Design review of a minibinder against L-rhamnose mutarotase

The target is L-rhamnose mutarotase from Victivallis.

Target sequence: MRNAFLLKLRPGCAEEYRRRHAAIWPDMLRALRNAGVADYTIWLDSRSGTLFAQRIVAAPERLDALRRDPVFQRWQESMAELLEPDPDGCGPSTVPLEELFHLD

Starting binder: GGGEVTEEELEELKRLAAEDIKKFAKLFKKLVREGRLRGAVLDEAARRIREHILSPDPPYFDIFVKREKERAEEYAREHGLSEEQ

Computed backbone of the complex, before any changes:
């Protein structure tokens, strides 16, 4: 199942965001793979700071296990300072996207 | 109106903060908008809840609480209440 969403970088954080993902922890990569996440791509609109993330999620219930994985939690906590918070909630600003078209 | 936040509601907030951060935020905001969570009561509740926040949410929780405290202060001004609860 394809899954996509938007996030927002805080001002001035694009280079650090890129650098941290270029040095993504091997254990974090393994955790994503074990959760059935594939084809995970993150795009940036540098004018707005909007991040567009798309991934294949093989098994939704395995994402619940990923959320509880200590490696995932440490990674997400390390990245939180680079992301805009949700103005109306408790978490990062996230906009889920609806898939309108796909061609294999 | 609606009365003082009960210990039962505080325990529910603590549970939600650990298990479902979106439902936590919704309930916390509801209590703030009803004037039931403000001032010193809000400060103490936030302190107790923070001990149960799971990573990666602590930075977002602190920002969220600051915003909700500002809303609670606005409620107090709108209703002629003390900003201390």
């Amino acid at each position: 199942m394809r899954n996509a969403f938007l996030l927002k970088l805080r001002p001035g954080c694009a280079e650090e965001y890129r650098r941290r993902h270029a040095a993504i922890w091997p254990d974090m990569l393994r955790a994503l793979r074990n959760a059935g996440v594939a084809d995970y791509t993150i795009w940036l609109d540098s004018r707005s700071g909007t991040l567009f993330a798309q991934r294949i999620v093989a098994a939704p219930e395995r994402l619940d296990a990923l959320r509880r994985d200590p490696v995932f939690q440490r990674w997400q906590e390390s990245m939180a300072e680079l992301l805009e918070p949700d103005p109306d909630g408790c978490g990062p600003s996230t906009v889920p996207l609806e898939e309108l078209f796909h061609l294999d | 109106g609606g009365g003082e936040v009960t210990e039962e509601e505080l325990e529910e907030l603590k549970r939600l903060a650990a298990e479902d951060i979106k439902k936590f935020a919704k309930l916390f905001k509801k209590l703030v908008r009803e004037g039931r969570l403000r001032g010193a009561v809000l400060d103490e509740a936030a302190r107790r809840i923070r001990e149960h926040i799971l990573s990666p949410d602590p930075p977002y929780f602190d920002i969220f609480v600051k915003r909700e405290k500002e809303r609670a202060e606005e409620y107090a001004r709108e209703h002629g209440l003390s900003e201390e609860q």

All structures here are computed, and the binding effects estimated from them have not been tested experimentally.

The first candidate combined S55→L and F64→L in the binder's fourth helix. S55 had hydrogen-bonded to the target's E77 and Q73 backbone, while F64 lay against target loop residues G89 and C90. The predicted result was a large loss of binding. The candidate could not be placed reliably on the target. Either the missing hydroxyl or the missing ring could have been responsible, and the starting design remained the parent.

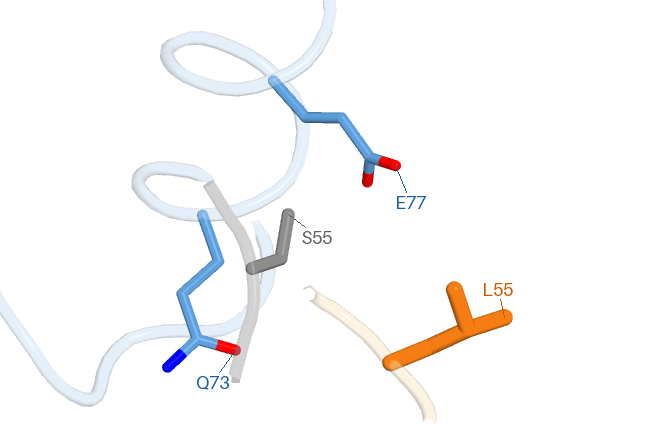
S55→L is overlaid on the parent's pose near target Q73 and E77, with the old side chain gray, the new one orange and target residues blue. In every panel, a dashed line is a polar contact in that particular model; a bond that most other predictions lack is treated as absent in the text.

In the same helix, D57→Y and F61→L replaced an aspartate that grazed target C90 and a phenylalanine that rested against it. Grafting these onto the parent improved its predicted grip. Y57 packed against target G91, while L61 only brushed C90. Glycine leaves the backbone exposed, so a flat ring may have suited that surface better than a carboxylate. Neither substitution was tested alone, and both were carried forward.

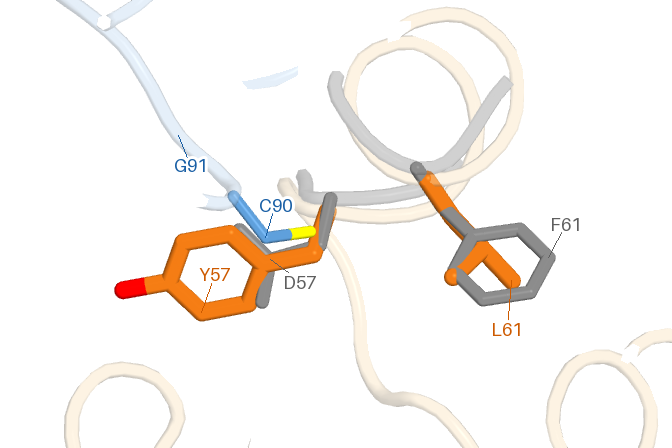
D57→Y and F61→L are shown with target C90 and G91.

Next came I53→M, S55→L and P56→N, around the start of the fourth helix. Binder I53 had skimmed target C90, S55 had hydrogen-bonded to Q73 and E77, and P56 had leaned on Q76 and E77. The trio rendered the modeled binder stickier, and it became the parent. M53 still skimmed C90. L55 lost the bond to E77 but contacted Q73, including through a backbone hydrogen bond, and N56 lay against Q73 and Q76. Binder L54 also reached Q73, while P59 left E77. The segment may have settled better around Q73. Since leucine was tolerated at 55 here, F64→L became the likelier cause of the first loss.

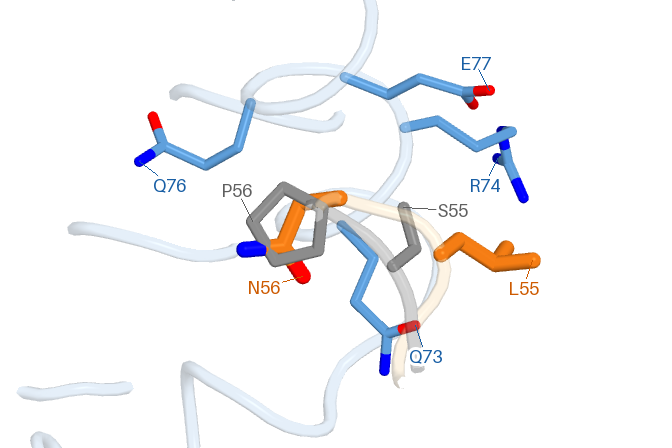
S55→L and P56→N are shown with target Q73, R74, Q76 and E77.

E19→S altered a first-helix residue at the fringe of target R67 and R68, and F64→D replaced the ring over target G89 and C90. In the model, the pair appeared to leave the binder much worse at binding. No dependable pose emerged. A charge in place of a nonpolar contact, close to the target's acidic D88, was a plausible cause.

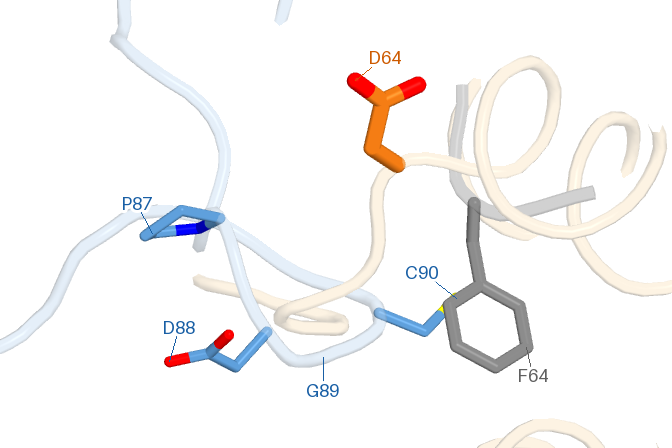
F64→D is overlaid on the parent's pose beside target P87, D88, G89 and C90.

The parent was then modified through L54→F, at a loop residue touching target Q73, and F64→E, again over target G89 and C90. Its predicted affinity fell sharply. The binding position became uncertain. Glutamate's extra length apparently did not make an acid acceptable at 64, although the bulkier F54 may also have interfered.

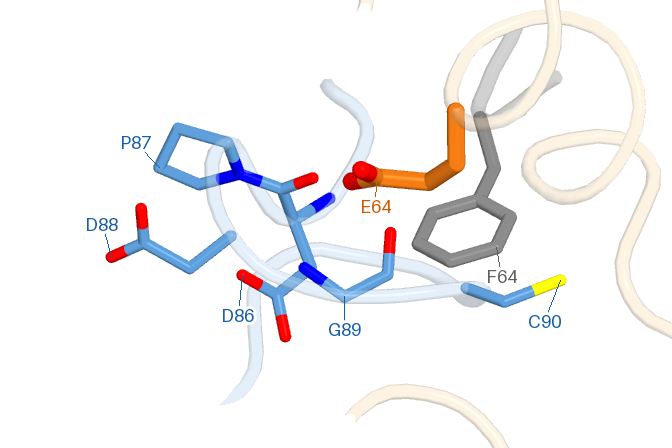
F64→E is overlaid on the parent's pose beside the target loop from D86 to C90.

E34→R reversed a second-helix charge that had no steady target contact, and L55→S restored serine where leucine had met target Q73. The combination was computed to be strongly unfavorable for binding. It gave no trustworthy complex. Serine had been compatible with the starting pose, so either the revised segment now relied on leucine or R34 acted indirectly.

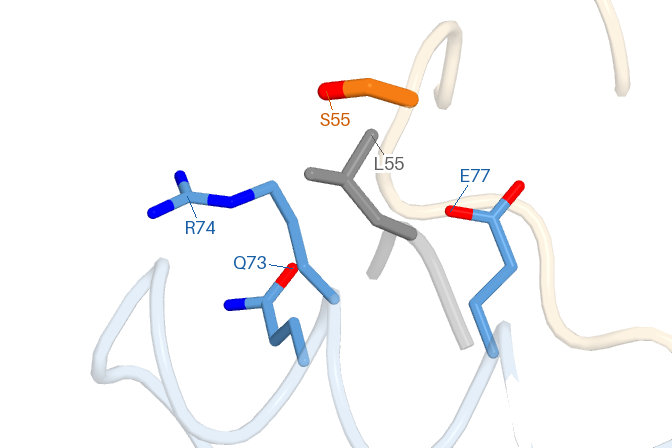
L55→S is overlaid on the parent's pose near target Q73, R74 and E77.

N56→D put a charge on the residue touching target Q73 and Q76. With it came Y60→L, at a tyrosine that spanned target A80, P85, C90, G91 and P92. The binding prediction was a heavy loss. The model found no convincing placement. Leucine probably could not fill the ring's broad seat among prolines and small residues, and D56 may have been repelled by nearby target E77.

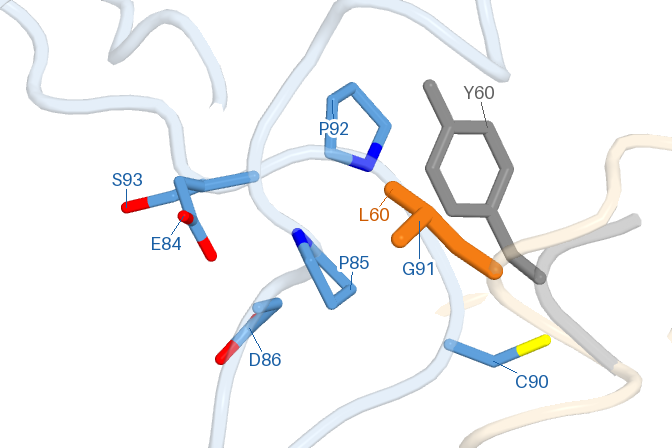
Y60→L is overlaid on the parent's pose among target residues including P85, C90, G91 and P92.

L54→V shortened a side chain lying on target Q73. Alongside it, R67→E replaced the binder arginine that touched target P87 and hydrogen-bonded to the backbone of D86, P87 and G89. Adding these to the parent greatly loosened its predicted grip. The pose was left unresolved. Arginine can donate hydrogen bonds to backbone carbonyls and glutamate cannot, which offered a likely explanation, particularly beside an acidic loop.

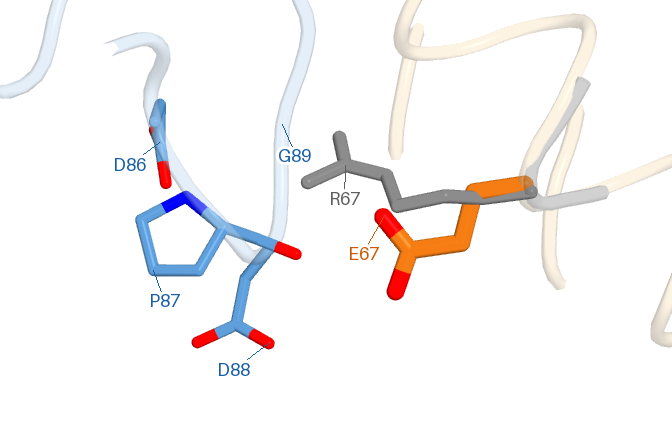
Binder R67→E is overlaid on the parent's pose beside target D86, P87, D88 and G89.

L54→M, N56→H and Y57→L changed residues that touched target Q73, Q73 and Q76, and G91, respectively. They made the modeled binder far less sticky. M54 kept the Q73 contact, H56 shifted to Q76 and E77, and L57 hardly reached G91. Binder P59 also came away from target A80. Thinner packing at G91 and A80 may have accounted for the decline.

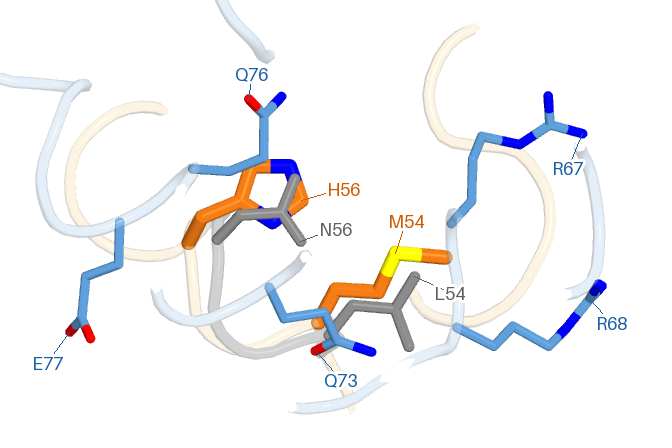
N56→H and L54→M are shown with target R67, R68, Q73, Q76 and E77.

Another candidate joined E19→K, Y57→L and L61→Q. E19 had grazed target R67 and R68, Y57 had covered G91, and L61 had by now settled against C90. The model suggested a much poorer binder. It could not be docked with any certainty. Each substitution had a possible cost: a positive charge near arginines, a lost ring, and a polar amide against cysteine.

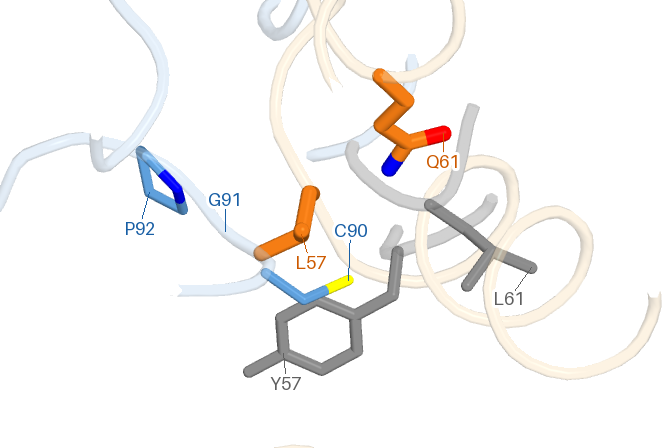
Y57→L and L61→Q are overlaid on the parent's pose near target C90, G91 and P92.

A18→S added a hydroxyl to a first-helix residue in faint contact with target R67 and R68, while Y57→F removed one from the ring on target G91. Computed affinity dropped steeply. S18 only grazed R68, and F57 left G91 for a marginal contact with Q76. Binder L54 lost target Q73, L55 lost its backbone bond to Q73, and N56 lost Q76. A ring alone may therefore have been insufficient at 57, though no hydrogen bond from the tyrosine was identified and S18 could have contributed.

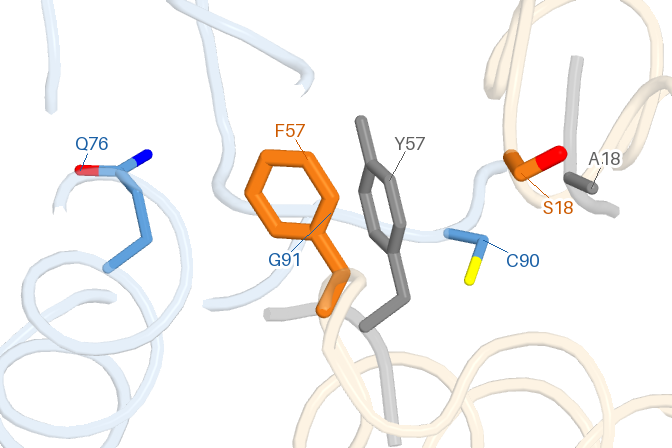
Y57→F and A18→S are shown with target Q76, C90 and G91.

L55→Y and N56→D changed the neighbors that sat against target Q73 and, for N56, Q76. They were predicted to be highly unfavorable. No reliable binding mode remained. Tyrosine may have crowded the target helix, and this was the second loss to include aspartate at 56.

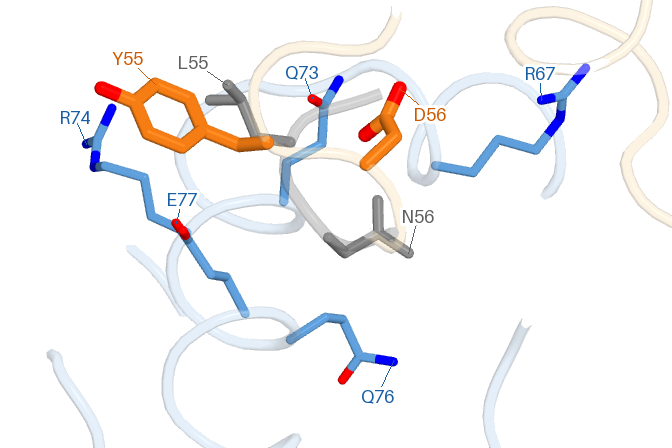
N56→D and L55→Y are overlaid on the parent's pose near target Q73, R74, Q76 and E77.

K29→Y replaced a second-helix lysine hydrogen-bonded to the backbone of target D88. It came with Y57→M and Y60→L, at the rings on target G91 and the surrounding A80, P85, C90 and P92. The computed verdict was a major loss. The complex became ill-defined. Removing a polar anchor and both tyrosines probably left too little to hold the target loop, but their shares could not be separated.

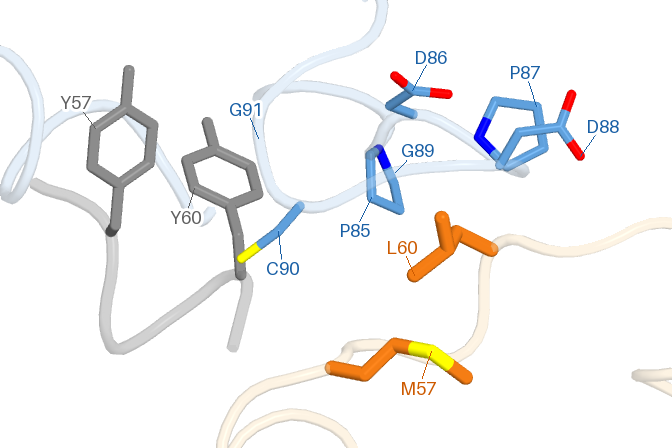
Y60→L and Y57→M are overlaid on the parent's pose along target P85 to G91.

Y57→N replaced the ring on target G91, and R67→F replaced the binder arginine bonded to the backbone of target D86, P87 and G89. Building these into the parent weakened its modeled hold considerably. There was no credible pose. Like glutamate, phenylalanine could not supply the arginine's hydrogen bonds, and the small N57 probably covered less of the loop.

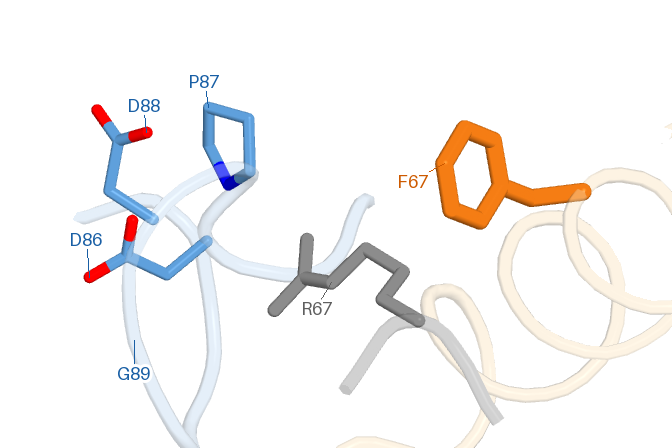
Binder R67→F is overlaid on the parent's pose beside target D86, P87, D88 and G89.

A18→D introduced an acid at the edge of target R67 and R68, and K29→R exchanged the lysine bonded to target D88 for another base. The pair rendered the binder much less sticky in the prediction. Its placement was uncertain. Both changes looked reasonable by charge, and the parent's contacts did not explain the result.

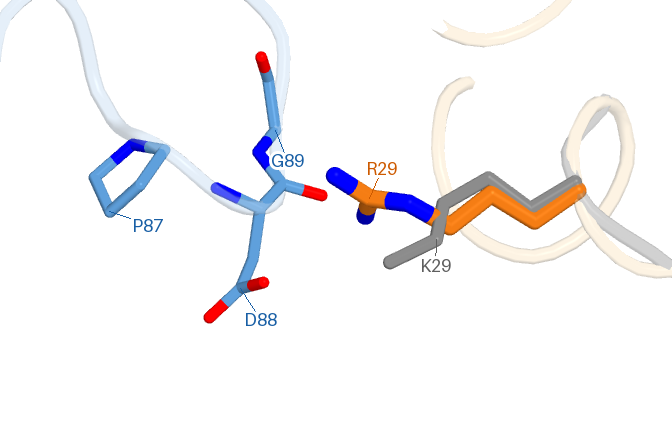
K29→R is overlaid on the parent's pose near target P87, D88 and G89.

Y57→M and L61→I altered the residues resting on target G91 and C90, respectively. In the model, they left the binder substantially worse at binding. Both new side chains packed on C90, and position 57 no longer covered G91. Nonpolar contact with the cysteine apparently did not make up for the tyrosine, although isoleucine's branching near the backbone may also have suited the helix less well.

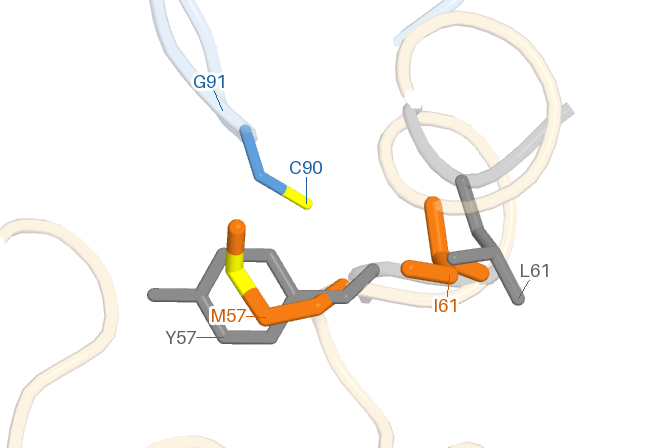
Y57→M and L61→I are shown with target C90 and G91.

F24→Y added a hydroxyl to a second-helix ring touching target C90, and F64→M replaced the ring on target G89 and C90. Predicted affinity fell a long way. No pose could be trusted. Methionine preserved nonpolar character but not a flat, rigid face, which may have mattered, as may the hydroxyl near C90.

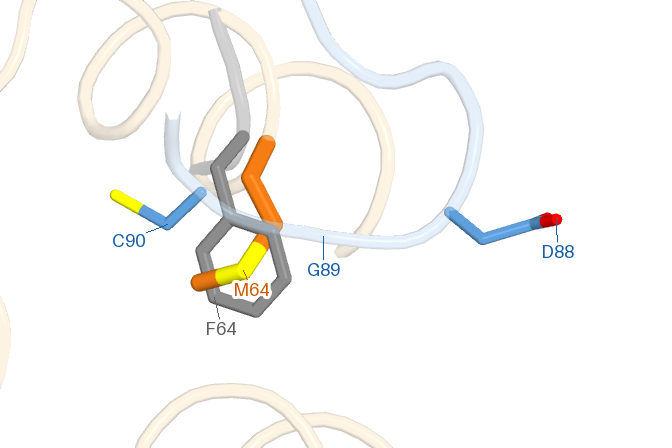
F64→M is overlaid on the parent's pose beside target D88, G89 and C90.

L55→F, L61→F and F64→S placed rings where leucines had touched target Q73 and C90, and removed the ring over G89 and C90. The set was computed to be very unfavorable. The model did not settle on a complex. Phenylalanine at 61 had been compatible with the starting pose, so suspicion fell more on the small S64 or the bulky F55.

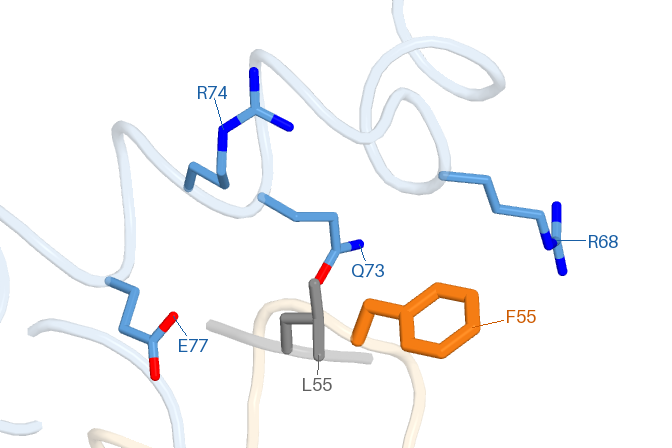
L55→F is shown with target R68, Q73, R74 and E77.

P58→K in the fourth helix and S82→E in a loop near the binder's C terminus changed residues with no steady target contact. The binding prediction was a gain, and both were kept. Neither new residue made steady contact either, but binder L55 now reached target R74 and E77, and P59 regained E77. Removing proline may have let the helix seat more closely, though this indirect effect could not be assigned to one substitution.

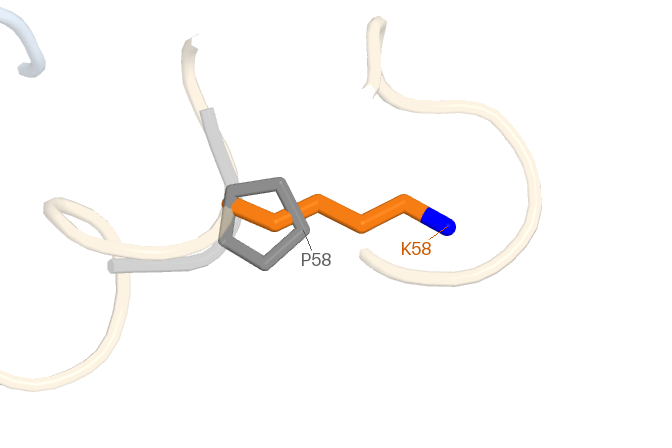
P58→K is shown with no target residue close enough to be drawn.

That candidate was the best overall, with a confidently modeled interface and much better predicted binding than the start. It carried I53→M, S55→L, P56→N, D57→Y, P58→K, F61→L and S82→E.

Final binder: GGGEVTEEELEELKRLAAEDIKKFAKLFKKLVREGRLRGAVLDEAARRIREHMLLNYKPYLDIFVKREKERAEEYAREHGLEEEQ

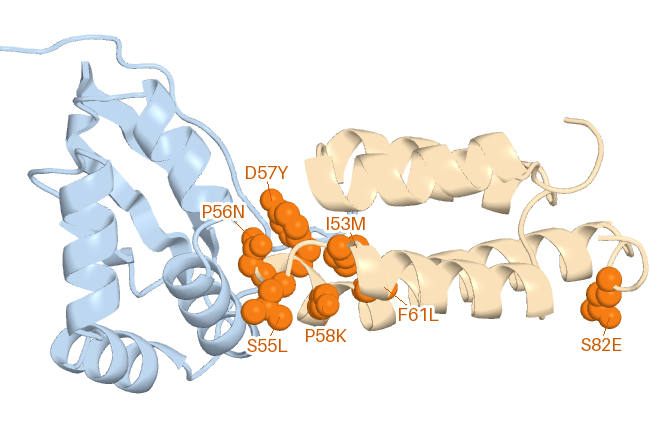
The final complex is shown with the target pale blue, the binder pale orange and the side chains that differ from the start as orange spheres.

The predictions favored a binder that covered the target's P85 to P92 loop with aromatic rings and hydrogen-bonded to its backbone. That meant tyrosine at binder position 57 over G91, tyrosine at 60 between A80 and the loop, and phenylalanine at 64 over G89 and C90. Binder I21, F24 and L61 completed the nonpolar surround of target C90, with A25 against G89. Binder K29 and R67 supplied positively charged donors to the backbone from target D86 to G89.

Against the target helix from Q73 to A80, the predictions favored a medium-sized nonpolar leucine at binder position 55, a neutral asparagine at 56 and the retained P59. They argued against replacing Y57, Y60 or F64, even conservatively, and against disturbing K29 or R67 on the binder. Acids at 56 or 64 and rings at 55 also appeared only in candidates with large predicted losses. Because every candidate combined substitutions, these preferences remained inferences, best supported at 57 and 64, where many different replacements accompanied a loss.